Q: The target is a bacterial cytokinin riboside 5'-monophosphate phosphoribohydrolase, and the binder is a 63-residue minibinder.

Target: MQRTYRRLIGVMGGSQCSEAQYQMARRVGQLIAERGAVLLCGGMTGVMSAAAQGAKEAGGLTIGIMPGANAHESPPNPYIDIALFTGLREGRNYVNACACDGLIAIGGGYGTLSEIALALRLGKPLVLLDSWQLQIEGQTPDIPTAQTAEEAIEKLWAMLP

Starting binder: SVKKEILKEMRKNANKQIKQKAKKKKKKKDKKDKDKKLKEEIEELEEQIERVIGAAAKALGLV

A model of the two together, with the target as the first chain:
Amino acid sequence: MQRTYRRLIGVMGGSQCSEAQYQMARRVGQLIAERGAVLLCGGMTGVMSAAAQGAKEAGGLTIGIMPGANAHESPPNPYIDIALFTGLREGRNYVNACACDGLIAIGGGYGTLSEIALALRLGKPLVLLDSWQLQIEGQTPDIPTAQTAEEAIEKLWAMLP
Amino acid sequence: SVKKEILKEMRKNANKQIKQKAKKKKKKKDKKDKDKKLKEEIEELEEQIERVIGAAAKALGLV
């Protein structure tokens, strides 16, 4: 019997971002919801808020994997439907990566880089959108990249189980 | 253990949020067909939340 559950798609990115990154993340969130998937993110600001906003605008479901133990410690952005308060701080990123069927990283600094590494360590489908360009011993690892939200989603979906 | 308490509190809080969301949607609906759709939505939400909690348990080394 076929299971009737929706894909869980994570969007990773900085709590501060450029306007261009905001609009890319918002478009990514919209596309995730249009494909019938659930958006997961860290629930805070910047890229996380933008992606959740886009998902909500398309009628999607959003889940925030929050760093604090309650809404006082880490208030979710306004676009989170259900917040899961882990109390794990940055450790919640591992919960997010474990839960997702696939992930898109957008821009970001070292926090985003650590989330990219976790997704790779877990063998999760991952696309880099306007994010880190990595080198391992002088060679570019085989990690899909994208230049647009549409490209990122198309590439991610081709890798989903 | 502390890890089990984290999961317990996450589930408790998430179920409270789901109940509150269902209550708000019920107040906005006016007929029976919408009640059936709401029940299906709540069941789907509960399923998704349990998948994420299961992932948290794995991340914590409990399963």

How does the binder sit?

A: All structures and outcomes here are computed predictions, not measurements. The binder's first helix follows the target's Ile82 to Thr86. Its second covers a hydrophobic patch including Leu61, Ile63, Leu84, Val95 and Ala99, with binder Arg51 pairing with target Asp101. This design is the current lead.

Q: Take M10I+Q48F+I49V+A56V. The old residues touch the target's Thr86, Val38, Ile63/Ile82/Leu84 and Val95, respectively. Which way does predicted binding move?

A: It stays about put. Phe48 reaches the target's Arg6, Leu8 and Leu61, and Ile10 adds Leu84 and Phe85, but the shorter Val49 only grazes Ile82 and Leu84. Gains and losses may cancel.

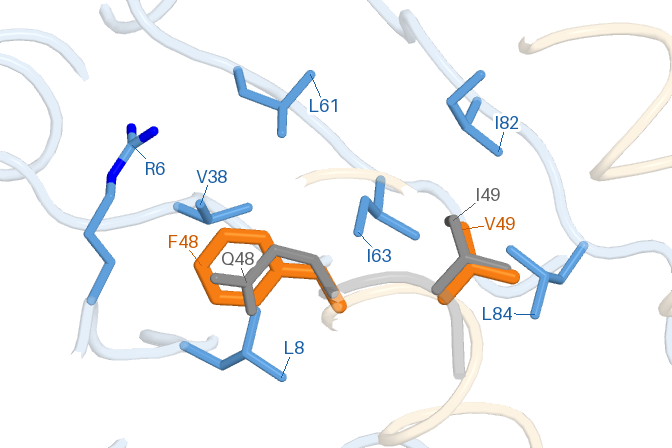
Q48F and I49V near the target's Leu8, Val38 and Leu84, with old side chains gray, new ones orange and target residues blue. Dashes in these pictures mark polar contacts in a single prediction; some don't hold up in repeat predictions, and the text doesn't count them.

Q: In L45S+A55V+A56T+L60K, Leu45 starts on the target's Leu61 and Ile82, the alanines on Val95, Cys98 and Ala99, and Leu60 on Leu88. Should I expect better or worse binding?

A: Far worse, with no reliable pose predicted. Polar groups at hydrophobic contacts and crowding at position 55 are both plausible causes.

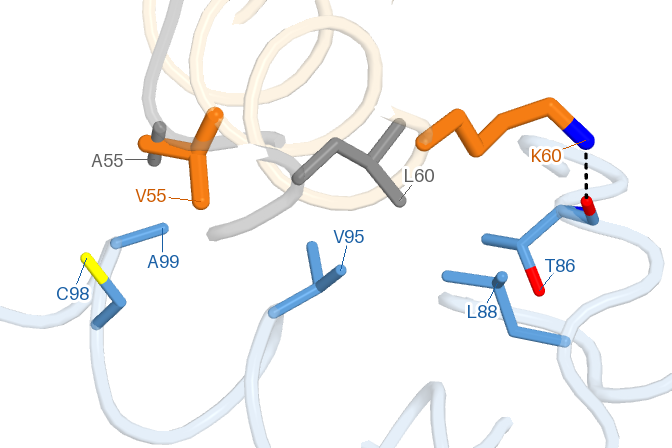
A55V and L60K by the target's Leu88, Cys98 and Ala99.

Q: With E47Q+A56G+L60M, the original residues graze the target's Thr4 and contact Val95 and Leu88, respectively. Is the variant modelled as tighter or looser?

A: Looser. Gln47 reaches Tyr5 and Met60 keeps Leu88, but Gly56 nearly loses Val95. Glycine removes a packing methyl and tends to destabilize helices, which may explain the drop.

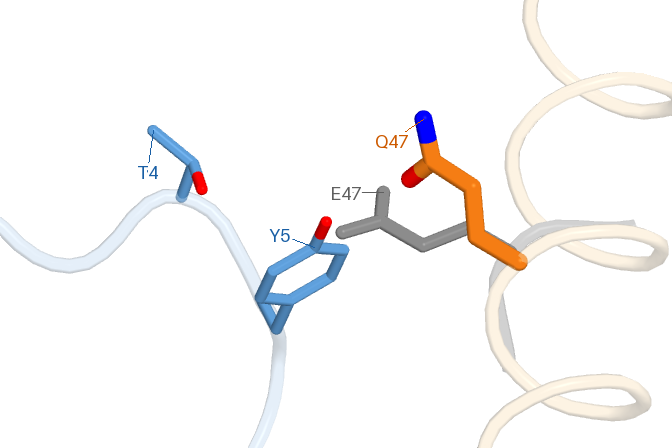
E47Q beside the target's Thr4 and Tyr5.

Q: Gln17 hydrogen-bonds to the target's Ala83 backbone, Ile18 brushes Ile82, and Gln48 meets Val38. Would Q17D+I18R+Q48Y impair predicted recognition?

A: Yes, and the pose changes. Tyr48 lies against the target's Tyr5 and Leu8 and bonds to the Ala99 backbone, while Asp17 and Arg18 make no lasting contact. Aspartate lacks glutamine's hydrogen-bond donor, so the first helix may lose an anchor.

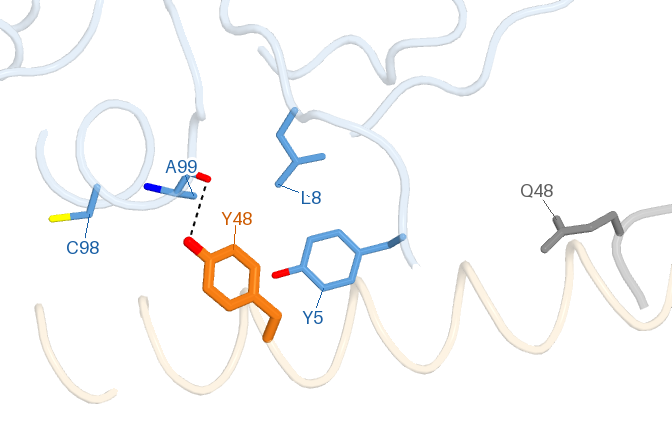
Q48Y near the target's Tyr5, Leu8 and Ala99, with the old binder laid onto the new pose.

Q: I6V+Q17M+R51I+V52A alters Ile6, which skims the target's Thr86 and Leu88, along with Gln17, Arg51 and Val52, which rests on Leu84 and Ala99. Is it a predicted downgrade?

A: Yes, a large one, without a dependable pose. The new side chains cannot form the Ala83 hydrogen bond or Asp101 salt bridge, and alanine offers less packing. Any of these could matter.

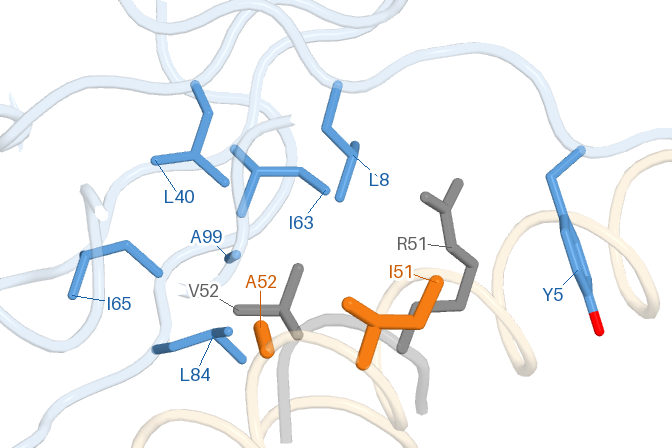
V52A and R51I near the target's Leu8, Leu84 and Ala99.

Q: K21M+L45I+A59R+L60A replaces residues touching the target's Asp81, Leu61/Ile82, Tyr94/Val95 and Leu88, respectively. True or false: it is predicted to bind less tightly?

A: True, much less. Met21 cannot keep the Asp81 salt bridge, Ile45 loses Ile82, Arg59 shifts to Cys98, and Ala60 leaves Leu88. Thinner hydrophobic packing along the second helix is a likely contributor.

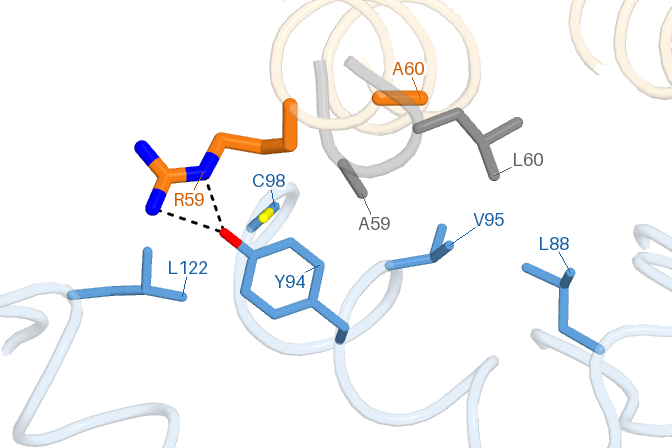
A59R and L60A around the target's Leu88, Tyr94 and Cys98.

Q: M10E+E44N+R51K+V52A changes Met10 on the target's Thr86, Glu44 just within reach of Arg6, and again Arg51 and Val52. Where does computed binding go?

A: Sharply down, and no convincing pose emerges. Lysine keeps the charge but lacks arginine's broad hydrogen-bonding head. V52A also recurs, so neither position can be singled out.

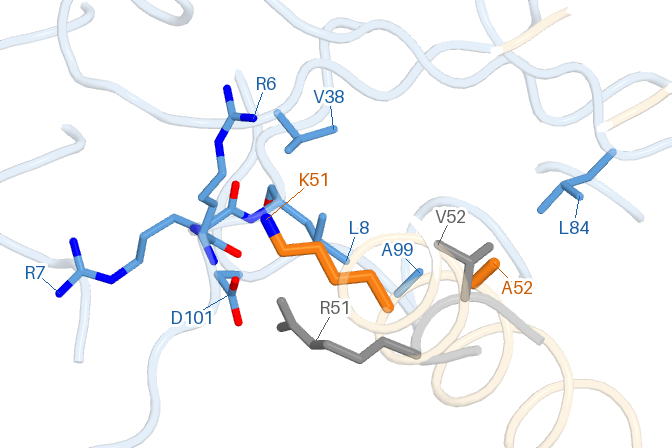
V52A and R51K near the target's Leu84, Ala99 and Asp101, with the variant laid onto the earlier design's pose.

Q: For A14I+L45Y+E47I, Ala14 lightly meets the target's Ile82 and Leu84, Leu45 sits on Leu61 and Ile82, and Glu47 grazes Thr4. Is predicted binding better or worse?

A: Far worse. Ile14 and Tyr45 both make contact, but the binder's Ile49 loses Ile63 and its Val52 loses Leu84. The added bulk may prop the helices off the surface.

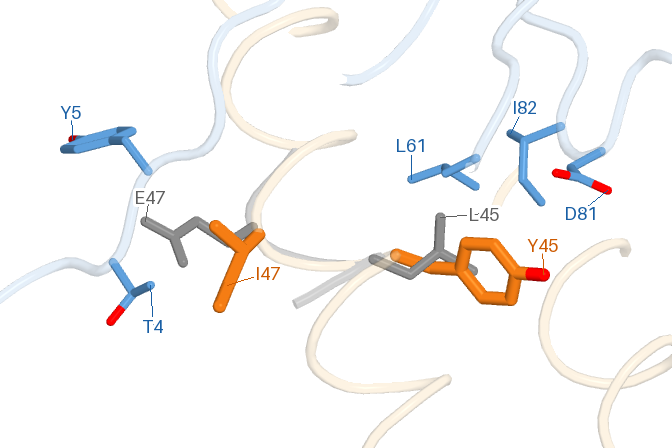
L45Y and E47I with the target's Thr4, Leu61 and Ile82.

Q: In K4E+K21L+E41D+A56V, Lys4 and Glu41 have no steady target partner, Lys21 pairs with the target's Asp81, and Ala56 touches Val95. Tighter or looser in the prediction?

A: Tighter, so this becomes the current lead. Asp41 meets the target's Leu61, Val56 stays on Val95, and the binder's Ile18 and Glu44 gain packing. Leu21 loses contact, so that salt bridge appears dispensable. No single substitution can be credited.

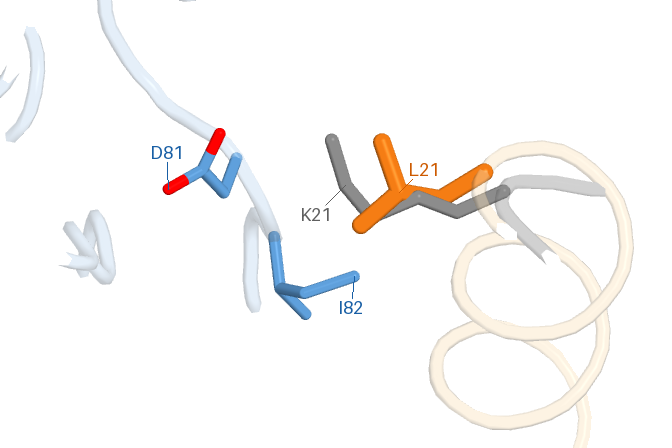
K21L beside the target's Asp81 and Ile82.

Q: Glu47 now pairs with the target's Arg3, Gln48 touches Leu8, Val38, Ile63 and the Arg6 backbone, and Leu62 is free. Would E47Y+Q48A+L62M impair predicted recognition?

A: No, it improves, and this is now the current lead. Tyr47 lies on the target's Tyr5, Ala48 on Leu8, and Met62 stays free. Binder Arg51 regains Leu8, though it nears the like-charged Lys124. A smaller residue at 48 may let the helix settle.

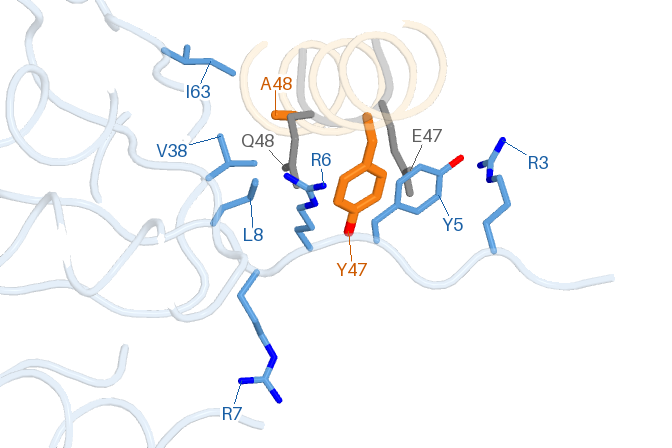
Q48A and E47Y by the target's Arg3, Tyr5 and Leu8.

Q: M10W+N13L+V52F+K58W replaces residues meeting the target's Leu84/Thr86, Ala83/Phe85 (lightly), Ile65/Leu84 and Tyr94, respectively. Should we expect a downgrade?

A: Yes, a large one. Phe52 adds Val95 and Ala99, but the binder's Ala48 loses Leu8 and its Ile49 loses Ile82, suggesting that the ring wedges the helix outward. Trp10 and Trp58 also give up Leu84 and Tyr94.

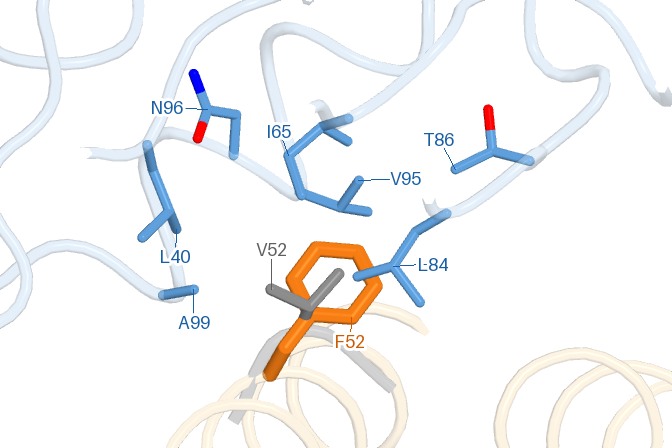
V52F among the target's Ile65, Leu84, Val95 and Ala99.

Q: M10I+V52I+L60M revisits Met10 and Val52, both on the target's Leu84, plus Leu60, now only brushing Leu88. True or false: predicted binding weakens?

A: False; it is roughly equal, and the current lead stays. Ile52 adds the target's Leu40 and Ile63, while Ile10 loses Thr86 and Met60 makes no stable contact. Position 52 seems to have room for an extra methyl.

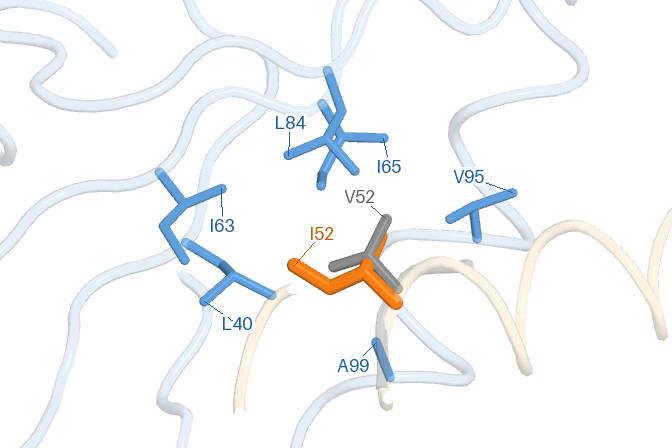
V52I among the target's Leu40, Ile63, Ile65 and Leu84.

Q: Leu45 and Ile49 cover the target's Leu61, Ile63, Ile82 and Leu84, while Arg51 engages Leu8, the Ala99 backbone and Asp101. Which way does L45M+I49M+R51Y push modelled binding?

A: Steeply downward. Met45 keeps only Ile82, Met49 scarcely reaches Leu84, and Tyr51 packs without the hydrogen bond or salt bridge. Both hydrophobic fit and polar anchoring appear to suffer.

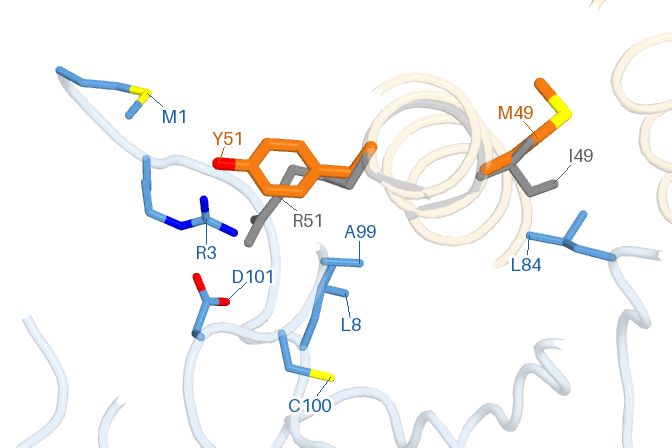
R51Y and I49M near the target's Leu84, Ala99 and Asp101.

Q: L45M+R51K+A55L+K58L changes Leu45 and Arg51 again, plus Ala55, against the target's Val95, Cys98 and Ala99, and Lys58, on Tyr94. Better or worse, as predicted?

A: Worse. Met45 keeps leucine's partners this time. Lys51 holds the Ala99 backbone but misses Asp101, Leu55 loses Val95, and Leu58 leaves Tyr94. Positive charge alone seems insufficient at 51.

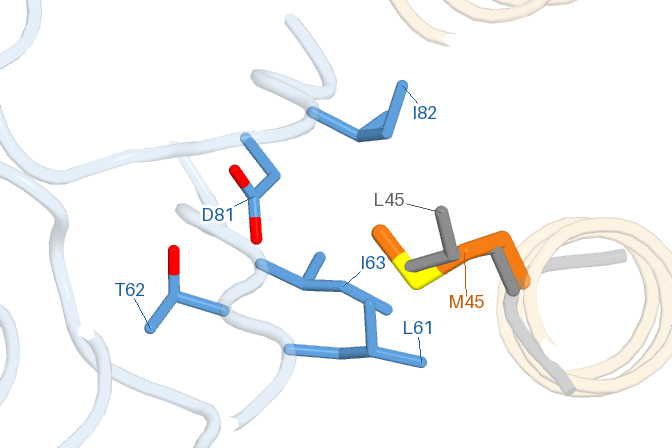
L45M by the target's Leu61, Ile63 and Ile82.

Q: For M10I+I49V+K58Q+L60Y, the old residues touch the target's Leu84/Thr86, Ile82/Leu84, Tyr94 and, faintly, Leu88. Is the computed binding tighter or looser?

A: Neither; it about matches the current lead, which stays. Gln58 hydrogen-bonds to Tyr94 and reaches Cys98, perhaps offsetting Ile10 and Val49 keeping only Leu84. Tyr60 remains peripheral.

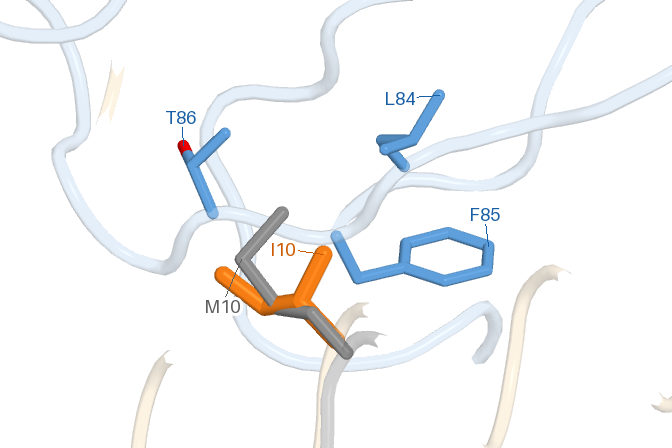
M10I next to the target's Leu84, Phe85 and Thr86.

Q: Gln17 holds the target's Ile82 and Ala83, Arg51 holds Asp101, and Lys58 and Ala59 rest on Tyr94. Would Q17N+R51A+K58R+A59I impair predicted recognition?

A: Yes, severely. Asn17 keeps the backbone bond but loses its packing, Arg58 leaves Tyr94, and Ile59 adds Val95. Ala51 gives up both polar links, plausibly the main cost, since every variant replacing Arg51 so far declines.

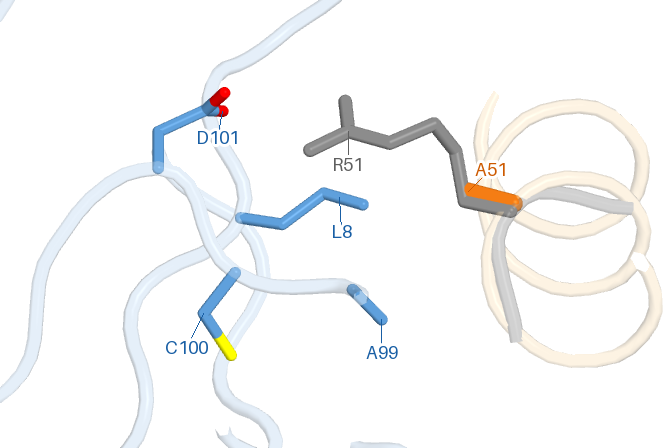
R51A near the target's Leu8, Ala99 and Asp101.

Q: In E44D+Y47E+I49V+I53L, Glu44 starts on the target's Tyr5 and Arg6, Tyr47 on Tyr5, and Ile49 on Ile82 and Leu84, while Ile53 is free. A predicted downgrade?

A: No, a lateral move that leaves the current lead in place. Asp44 forms salt bridges with the target's Arg3 and Arg6, possibly compensating as Glu47 loses Tyr5 and Val49 packs more lightly. Leu53 stays free.

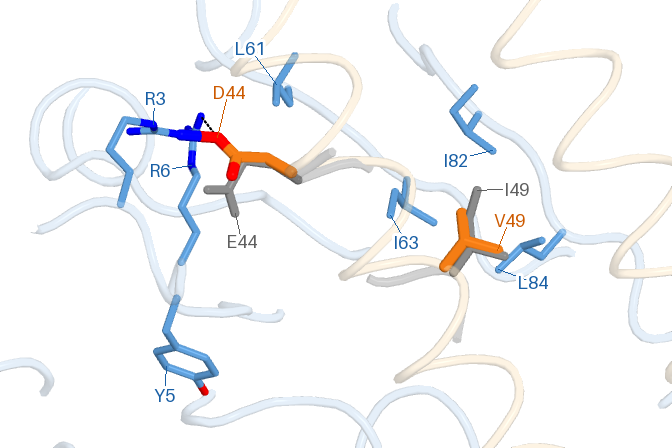
E44D and I49V with the target's Arg3, Arg6, Ile82 and Leu84.

Q: K37H+D41I+I49W+A55F alters residues that graze the target's Gly59 and touch Leu61, Ile82/Leu84 and Val95/Cys98/Ala99, respectively. True or false: it is modelled as binding less tightly?

A: True. Ile41 and Trp49 keep the same partners, His37 has none, and Phe55 loses Val95. The contacts explain little, though a ring may be too large where alanine fits closely.

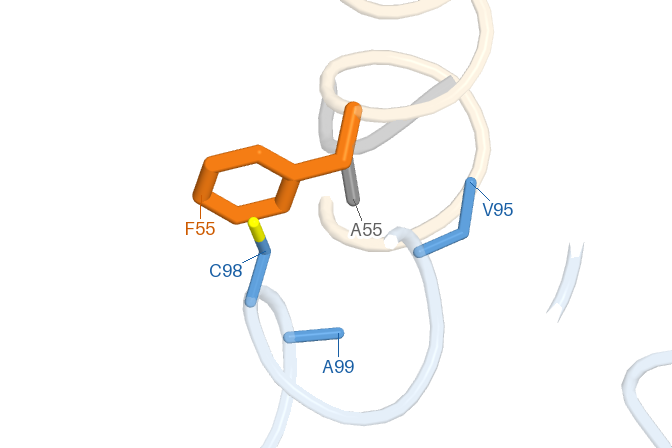
A55F against the target's Val95, Cys98 and Ala99.

Q: With A14L+D41L+Y47V+A55Q, the original residues brush the target's Leu84 and meet Leu61, Tyr5 and Val95/Cys98/Ala99, respectively. Where does predicted binding head?

A: Far downward, with no trustworthy pose. Enlarging both alanines may prevent the helices from seating, consistent with other variants at 14 and 55.

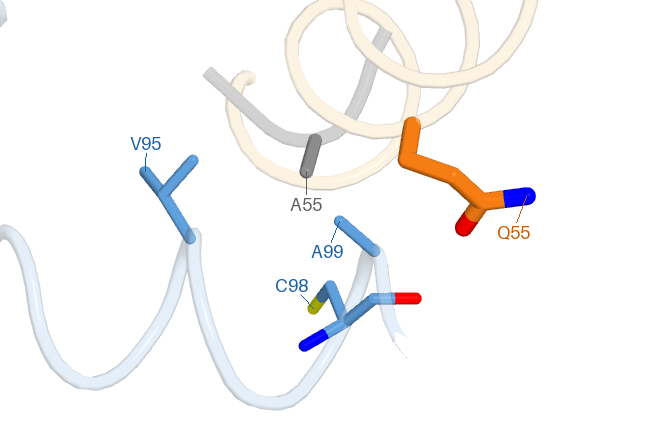
A55Q facing the target's Val95, Cys98 and Ala99.

Q: Which design comes out best overall?

A: The one carrying K4E+K21L+E41D+A56V and E47Y+Q48A+L62M. It is predicted to bind far better than the start, with a confidently modelled interface.

Final binder: SVKEEILKEMRKNANKQIKQLAKKKKKKKDKKDKDKKLKEDIEELEYAIERVIGAVAKALGMV

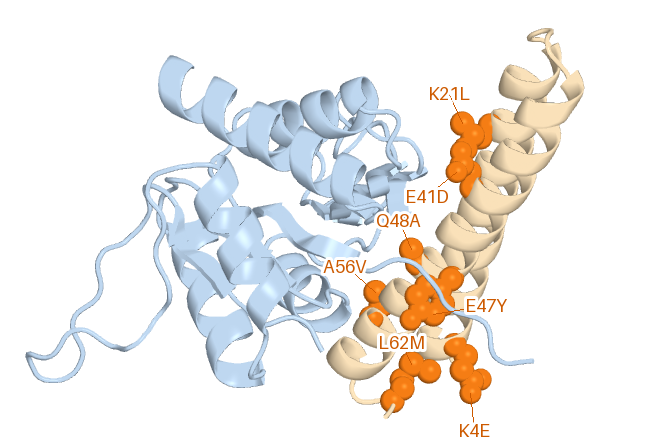
The whole final complex, with the target pale blue, the binder pale orange and side chains that differ from the start as orange spheres.

Q: What does this target want from a binder?

A: The predictions favor a closely seated second helix, although the substitutions come in groups and each position's role is inferred. Aliphatic side chains cover the target's patch from Leu61 to Leu84: leucine at binder position 45, isoleucine or valine at 49 and 52. Alanine suits 55 and 59, against the target's Tyr94 to Ala99 helix, and alanine or valine suits 56. Arg51 links the target's Asp101 and Ala99 backbone. On the first helix, Gln17 bonds to the target's Ala83 backbone, Ala14 stays small, and methionine or isoleucine serves at 10.

The edges are more flexible. An acid at binder position 44 suits the target's Arg3 and Arg6, Tyr47 with Ala48 fits its Tyr5 and Leu8, and lysine or glutamine at 58 meets its Tyr94. The predictions argue against replacing Gln17, Leu45 or Arg51, enlarging Ala14, Ala55 or Ala59, putting alanine or phenylalanine at 52, or putting glycine at 56.